# Side-chain changes in a minibinder against RNA polymerase subunit omega

The surface this binder covered on omega, a small subunit of bacterial DNA-directed RNA polymerase, was mostly helical, with hydrophobic side chains lying among charged ones and loops along the margins. Nothing was measured in the lab: all structures and binding effects described here were predicted by computation.

Target sequence: MARITIEDCLENLHNRFELVHLAIERVKQLRKGAQPLVKCKNKEIVQALREIAQDKVKFENLEELAREAEEQRIFQALQIDTNQAEG

Starting minibinder, 94 residues: SEAERSALLDRFIDRTSSILGVPVSDSDRQLFKSIATAEDFSIAVKSFTIQMMQDAGRREDILDINDRLDRIEAKVGGSSEEGFVNATLDYIAQ

Computed backbone of the complex, before any changes:
């Protein structure tokens, strides 16, 4: 089981408070139903940190990830409604 | 209020910095305070704590730190920003 360190996250960032900002925004996306970019069983903050450490979440793609998460949440809500209607 | 939250965050930053021996610049302080809004207060405090403890060279696993902070938040009940900060500082001082 691989451990995350703050140093792993900072390799792609210039300071730890940019990391705080990025982690907050990603946690908010995950709470809204965004697809995890790294398979793990951890809570949102650790999930976000793993994604940042693996260079999958960065300021450059944060808006695009937000748009994809919103689209996915809408699609999943529509699929759930359809399945419930079958019953 | 916003002024009360700002003062609470300044105290939180100062105490954490003092306990862990990790300096926080004025610019980093202002950045943290700007992102630790009422909506994001819990996430900001937890993320800040994890990062400061790791930067201080504490050997605790990030998973264990996060689990402890989640338990602290649950015990406080989520209605008191000051209560969560105080309990978090007690944890950091251990």
């Amino acid at each position: 089981m691989a451990r995350i360190t703050i140093e792993d996250c900072l390799e792609n960032l210039h300071n730890r408070f940019e990391l705080v900002h990025l982690a907050i925004e990603r946690v908010k996306q995950l709470r809204k139903g965004a697809q995890p970019l790294v398979k793990c069983k951890n809570k949102e903050i650790v999930q976000a940190l793993r994604e940042i450490a693996q260079d999958k979440v960065k300021f450059e793609n944060l808006e695009e990830l937000a748009r994809e998460a919103e689209e996915q949440r809408i699609f999943q809500a529509l699929q759930i409604d359809t399945n419930q209607a079958e019953g | 209020s916003e002024a009360e939250r700002s003062a609470l965050l300044d105290r939180f930053i100062d105490r954490t910095s003092s306990i862990l021996g990790v300096p926080v610049s004025d610019s980093d302080r202002q950045l943290f305070k700007s992102i630790a809004t009422a909506e994001d207060f819990s996430i900001a405090v937890k993320s800040f704590t994890i990062q400061m403890m790791q930067d201080a060279g504490r050997r605790e696993d990030i998973l264990d730190i996060n689990d402890r902070l989640d338990r602290i938040e649950a015990k406080v009940g989520g209605s008191s920003e000051e209560g969560f900060v105080n309990a978090t500082l007690d944890y950091i001082a251990q």

At each step, a script changed the reference, meaning the best design so far, and the variant was compared with it. Residues belong to the binder unless marked as the target's.

## Step 1: D28L and I62T

D28 in helix 2 lay against target F17, and I62 in helix 4 against target I4. With leucine and threonine in their places, the design was predicted to bind worse and was set aside. No reliable arrangement of the complex emerged, leaving the cause unclear.

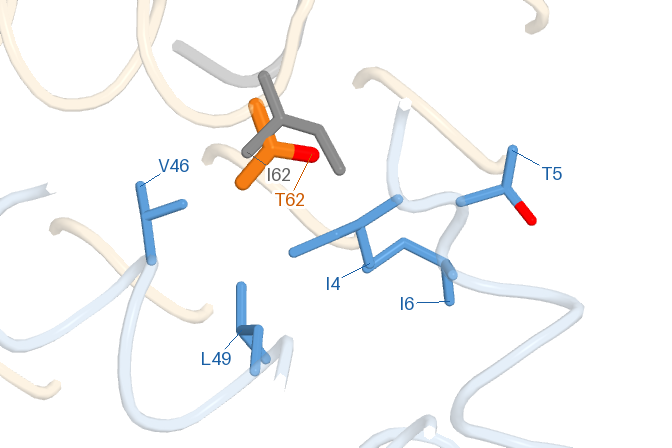
I62T overlaid on the earlier pose, with the old side chain gray, the new one orange, and target I4, T5, I6, V46 and L49 blue. These views use one predicted model apiece and draw its polar contacts as dashes; only those that persist from model to model count as bonds in the text.

## Step 2: I43N

I43 in helix 3 touched target I24, V27 and R31. Asparagine there was predicted to be deleterious. The variant's placement was uncertain, but a polar amide plausibly suited this largely hydrophobic patch less well.

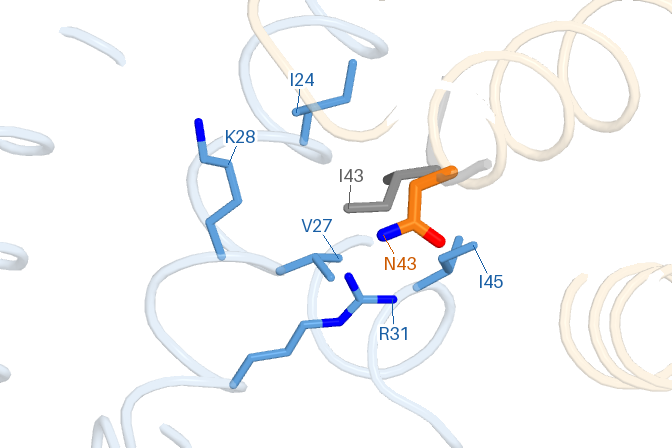
I43N overlaid on the earlier pose, near target I24, V27 and R31.

## Step 3: F32M

F32 in helix 2 rested on target F17 and V20. The methionine variant was inferior by the score. Its modelled position was unreliable, so the loss of a broad, rigid ring was only a possible explanation.

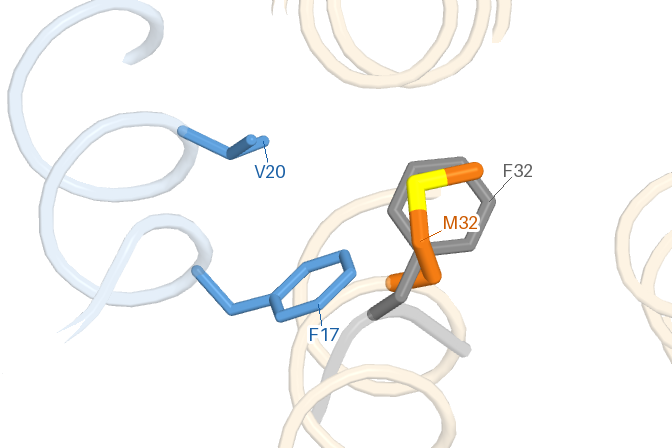
F32M overlaid on the earlier pose, beside target F17 and V20.

## Step 4: Q51F and D70W

Q51 in helix 3 contacted target I6 and R16, while D70 in helix 4 formed a salt bridge with target K43. Making both aromatic was predicted to be neutral, so the starting design remained the reference.

F51 reached target I6, L19, V20 and L49, and W70 leaned on target K43 and E44. The added packing may have offset losing both the salt bridge and F32's contact with target F17.

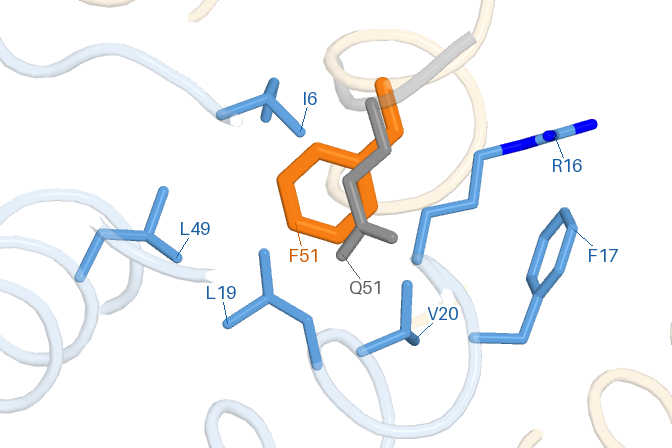
Q51F among target I6, R16, L19, V20 and L49.

## Step 5: L31Y

L31 in helix 2 touched target F17. With tyrosine there, the design was predicted to bind far better and became the reference.

Y31 spanned target F17, E18 and H21 and hydrogen-bonded to that histidine. A ring tipped with a hydroxyl probably suited this partly aromatic, partly polar surface. Elsewhere, D61 gained a salt bridge with target R3, and I62 reached target I6.

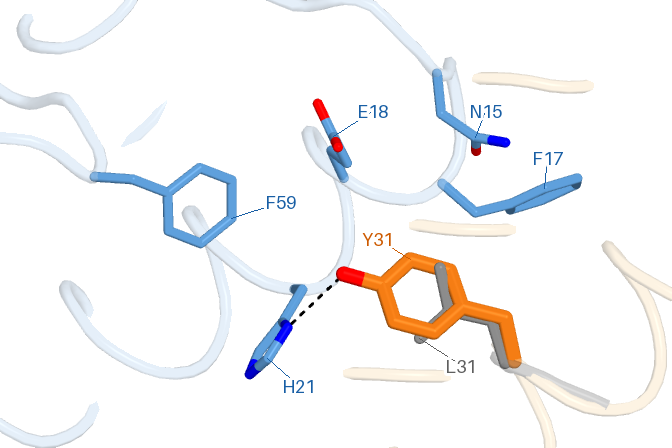
L31Y beside target F17, E18 and H21.

## Step 6: I35R and F48Y

I35 in helix 2 covered target V20, H21 and I24, and F48 in helix 3 met target F17. Substituting arginine and tyrosine was predicted to be strongly deleterious.

Y48 still met target F17. R35 retained target I24 and paired with target E25, but left its other partners and approached the positive target K28. Lost packing and repulsion may have outweighed the salt bridge, though neither change was tested alone.

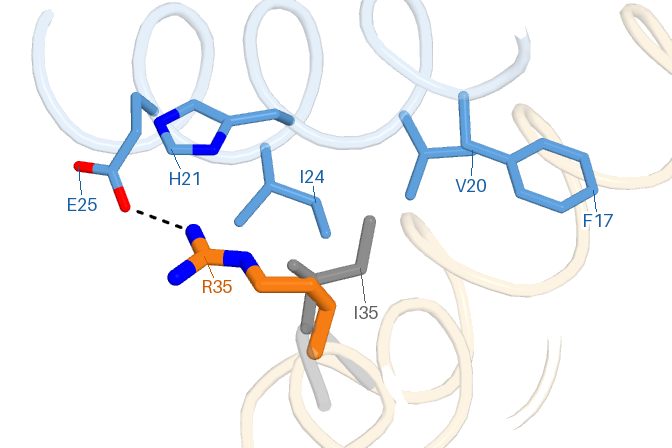
I35R near target V20, H21, I24 and E25.

## Step 7: D61S

The loop residue D61 formed a salt bridge with target R3. Serine left predicted binding about the same and was not adopted. It only grazed the arginine, suggesting that the bridge contributed little, as is common for charge pairs exposed to water.

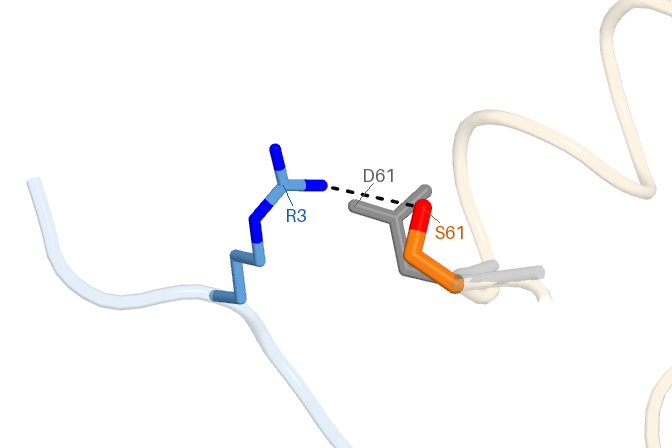
D61S beside target R3.

## Step 8: S47L and L63E

S47 in helix 3 touched target V20, and L63 in helix 4 lay against target N42 and V46. The leucine and glutamate variant was far superior by the score, and both changes were carried forward.

L47 nestled among target V20, A23, I24, I45 and L49, apparently filling a hydrophobic hollow too large for serine. E63 kept contact with target V46, hydrogen-bonded to target N42 and formed a salt bridge with target R50. Either change, or both, could have driven the gain.

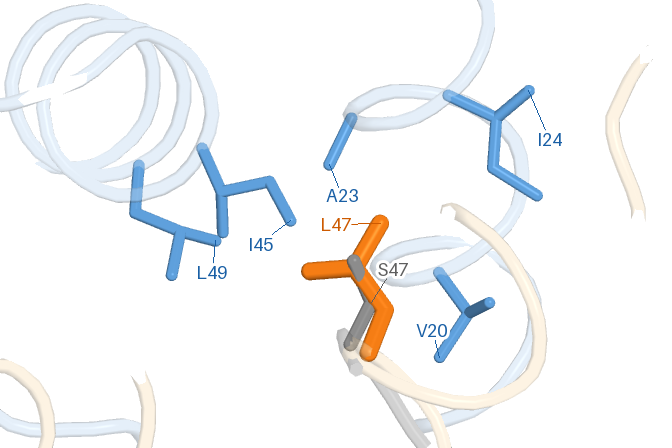
S47L among target V20, A23, I24, I45 and L49.

## Step 9: Q54V

Q54 in helix 3 rested against target I6. With valine, the design was predicted to bind worse. That contact survived, but D61 stopped packing against target R3 and I62 lost target L49. Perhaps the branched valine, less comfortable in a helix, shifted the neighboring segment.

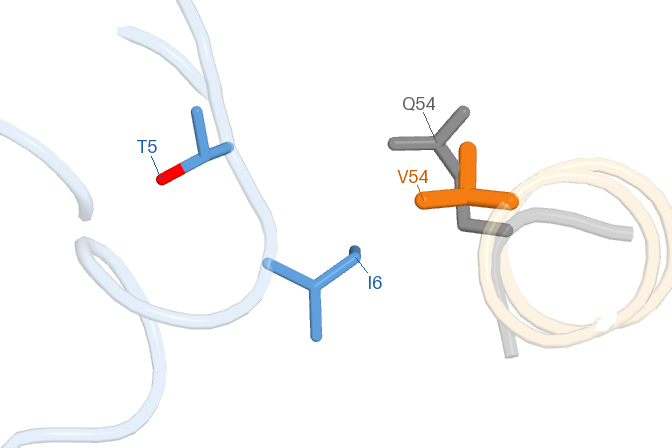
Q54V beside target T5 and I6.

## Step 10: D61S and E63N

D61 paired with target R3, while E63 engaged target N42, V46 and R50. Replacing these acids with serine and asparagine was predicted to be beneficial, and this variant became the reference.

S61 lay against target R3, and N63 only brushed target N42 and V46. With both salt bridges gone, the local contacts did not explain the gain. New hydrogen bonds elsewhere may have helped, from Q51 to target R16 and from Q54 to the backbone of target I6.

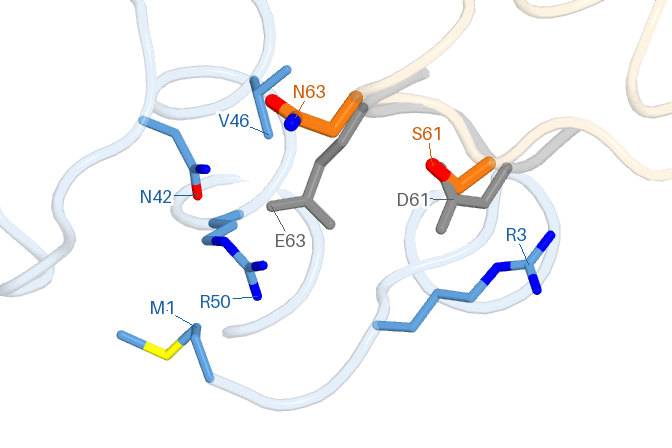
E63N and D61S with target R3, N42, V46 and R50.

## Step 11: I43E and D70E

I43 covered target I24, V27, R31 and I45, and D70 paired with target K43. Glutamate at both positions gave a design predicted to bind far worse.

E70 preserved its salt bridge. E43 formed one with target R31 but abandoned the hydrophobic residues. Together with step 2, this suggested that position 43 needed a nonpolar side chain, although D70E could have contributed.

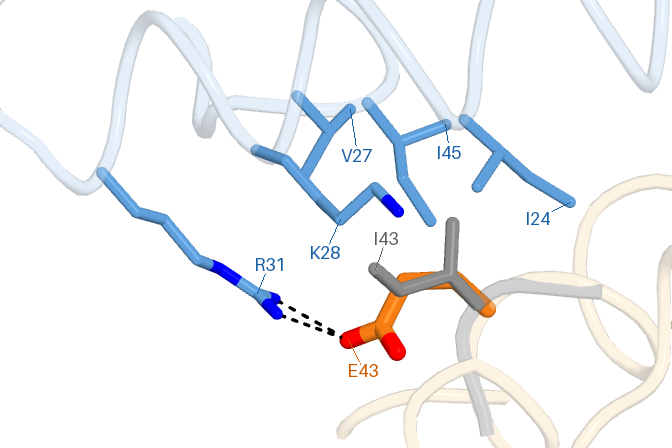
I43E near target I24, V27, R31 and I45.

## Step 12: Q51R

Q51 touched target I6, R16 and F17, with a hydrogen bond to target R16. The arginine variant was far inferior by the score.

R51 added target V20 and bonded to the backbone of target R16, but brought two positive charges together. That repulsion, along with the loss of Q54's hydrogen bond, probably outweighed the extra contact.

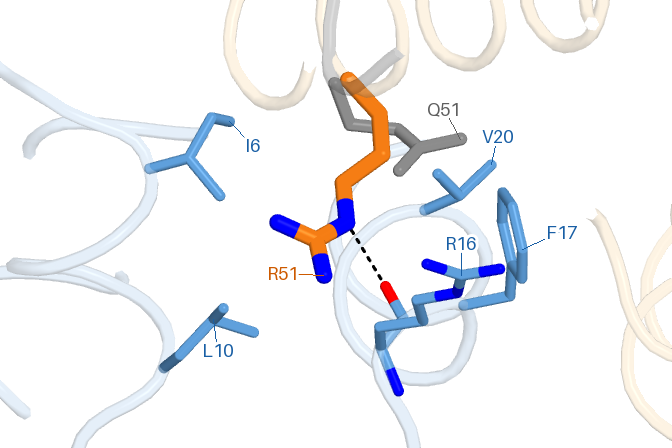
Q51R among target I6, R16, F17 and V20.

## Step 13: A44R and N66M

A44 in helix 3 scarcely reached target I24, while N66 in helix 4 contacted target I45 and V46. Introducing arginine and methionine was predicted to be highly deleterious.

R44 pressed against target I24, and M66 kept the asparagine's partners. However, Y31 lost its hydrogen bond and I35 lost target V20 and H21, hinting that added bulk displaced helix 2.

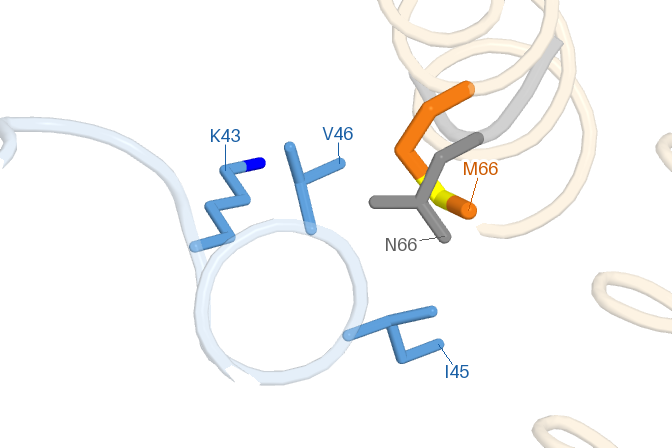
N66M beside target K43, I45 and V46.

## Step 14: F48W and R59E

F48 lay against target F17, and the loop residue R59 skimmed target R3. With tryptophan and glutamate, predicted binding was much worse.

W48 still touched target F17, and E59 made a backbone hydrogen bond with target R3. Meanwhile, F32 lost target F17, and Q51 lost target I6 and its hydrogen bond. Crowding by the larger ring was one possible cause.

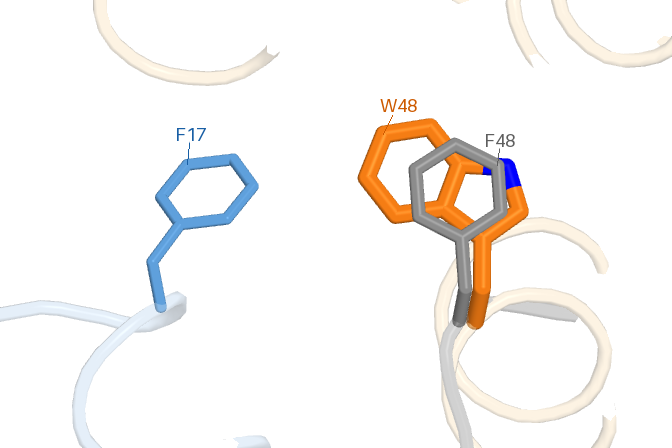
F48W beside target F17.

## Step 15: M52W and D70N

M52 in helix 3 made marginal contact with target R16, while D70 paired with target K43. The tryptophan and asparagine variant was inferior by the score.

W52 reached target R16 and F17, but the uncharged N70 gave up the salt bridge, and L47 lost target I24. These losses may have exceeded what the ring added.

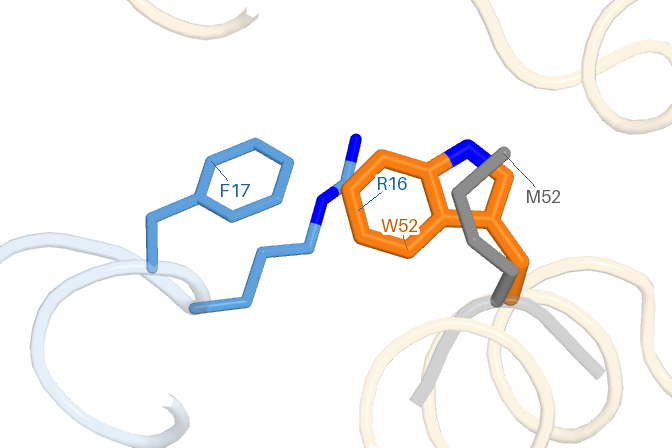
M52W beside target R16 and F17.

## Step 16: Y31E and I62F

Y31 spanned target F17, E18 and H21, and I62 sat among target I4, T5, I6 and L49. Glutamate and phenylalanine together were predicted to be strongly deleterious.

F62 kept those partners and added target V46. E31 retained only target F17, losing the hydrogen bond. This fitted the value of tyrosine seen in step 5, though F62's effect was not isolated.

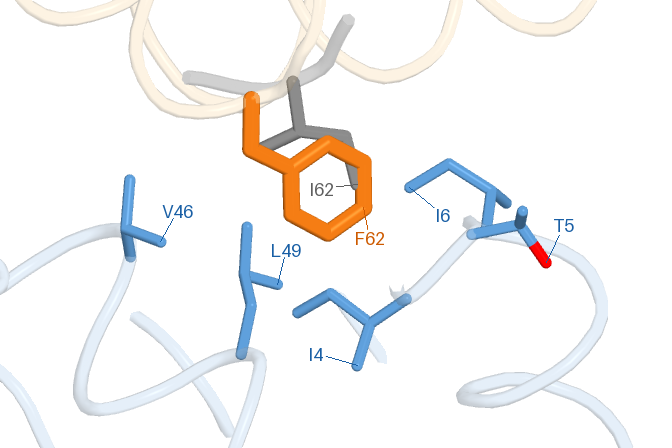
I62F among target I4, T5, I6, V46 and L49.

## Step 17: E60D and S61N

In the loop before helix 4, E60 grazed target R3 and S61 rested against it. With aspartate and asparagine, the design was predicted to bind worse.

D60 made no lasting contact, while N61 stayed on target R3. The cost may have been indirect, since Q51 lost target I6 and F17 and its bond to target R16.

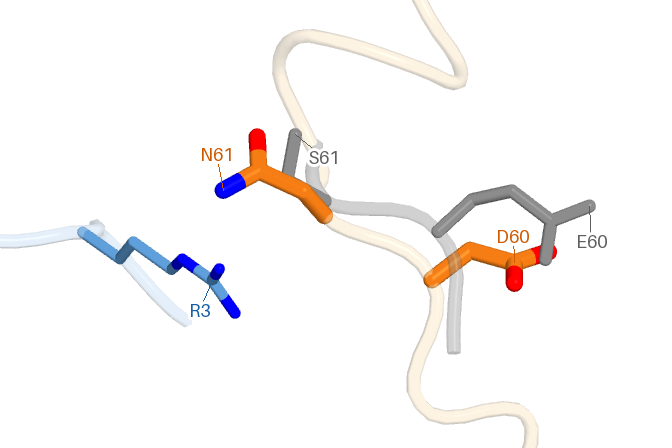
S61N and E60D near target R3.

## Step 18: F32L and I62Q

F32 touched target F17 and V20, and I62 contacted target I4, T5, I6 and L49. The leucine and glutamine variant was far inferior by the score.

L32 no longer reached target V20. Q62 bonded to the backbone of target I4 and touched target V46 and L49, but stopped packing along target I4 to I6. Reduced hydrophobic contact at either site could have been responsible.

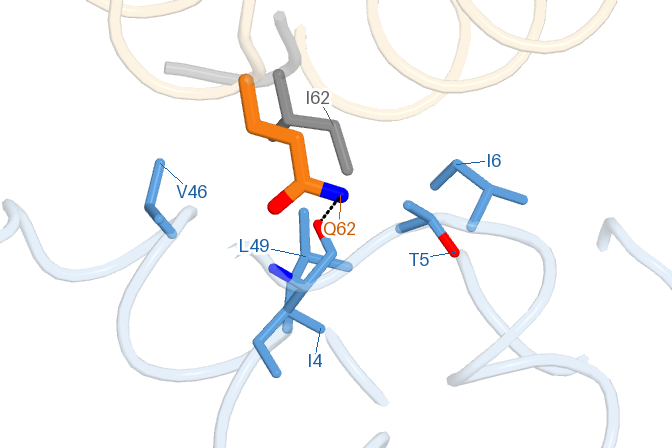
I62Q among target I4, T5, I6, V46 and L49.

## The best design

The reference from step 10 ranked highest, carrying L31Y, S47L, D61S and L63N relative to the start. It was predicted to bind far better than the starting design, with a confidently modelled interface.

Final sequence: SEAERSALLDRFIDRTSSILGVPVSDSDRQYFKSIATAEDFSIAVKLFTIQMMQDAGRRESINDINDRLDRIEAKVGGSSEEGFVNATLDYIAQ

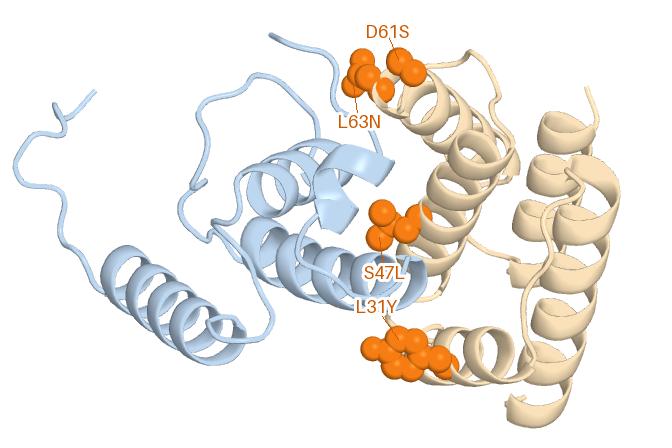
The final complex, with the target pale blue, the binder pale orange and side chains that differ from the start as orange spheres.

## What this target wants from a binder

The predictions favored hydrophobic coverage of the target helix running from F17 to V27, supplied by binder F32, I35, I43, L47 and F48. The clearest single gain came from tyrosine at 31, which combined packing with a hydrogen bond to target H21. Leucine at 47 and isoleucine at 62 fitted their hydrophobic surroundings, though both positions were only changed alongside others.

Around that core, the favored design had glutamines at 51 and 54, bonding to target R16 and the backbone of target I6. It carried uncharged polar residues at 61 and 63, with D55 facing target R16, and D67 and D70 facing target K43.

The predictions disfavored polar residues at 43, arginine at 51, valine at 54 and losing the ring at 32. Paired changes that added bulk at 44, 48 or 52 also fared poorly. A new salt bridge or hydrogen bond did not rescue variants that surrendered hydrophobic packing at 35, 43 or 62.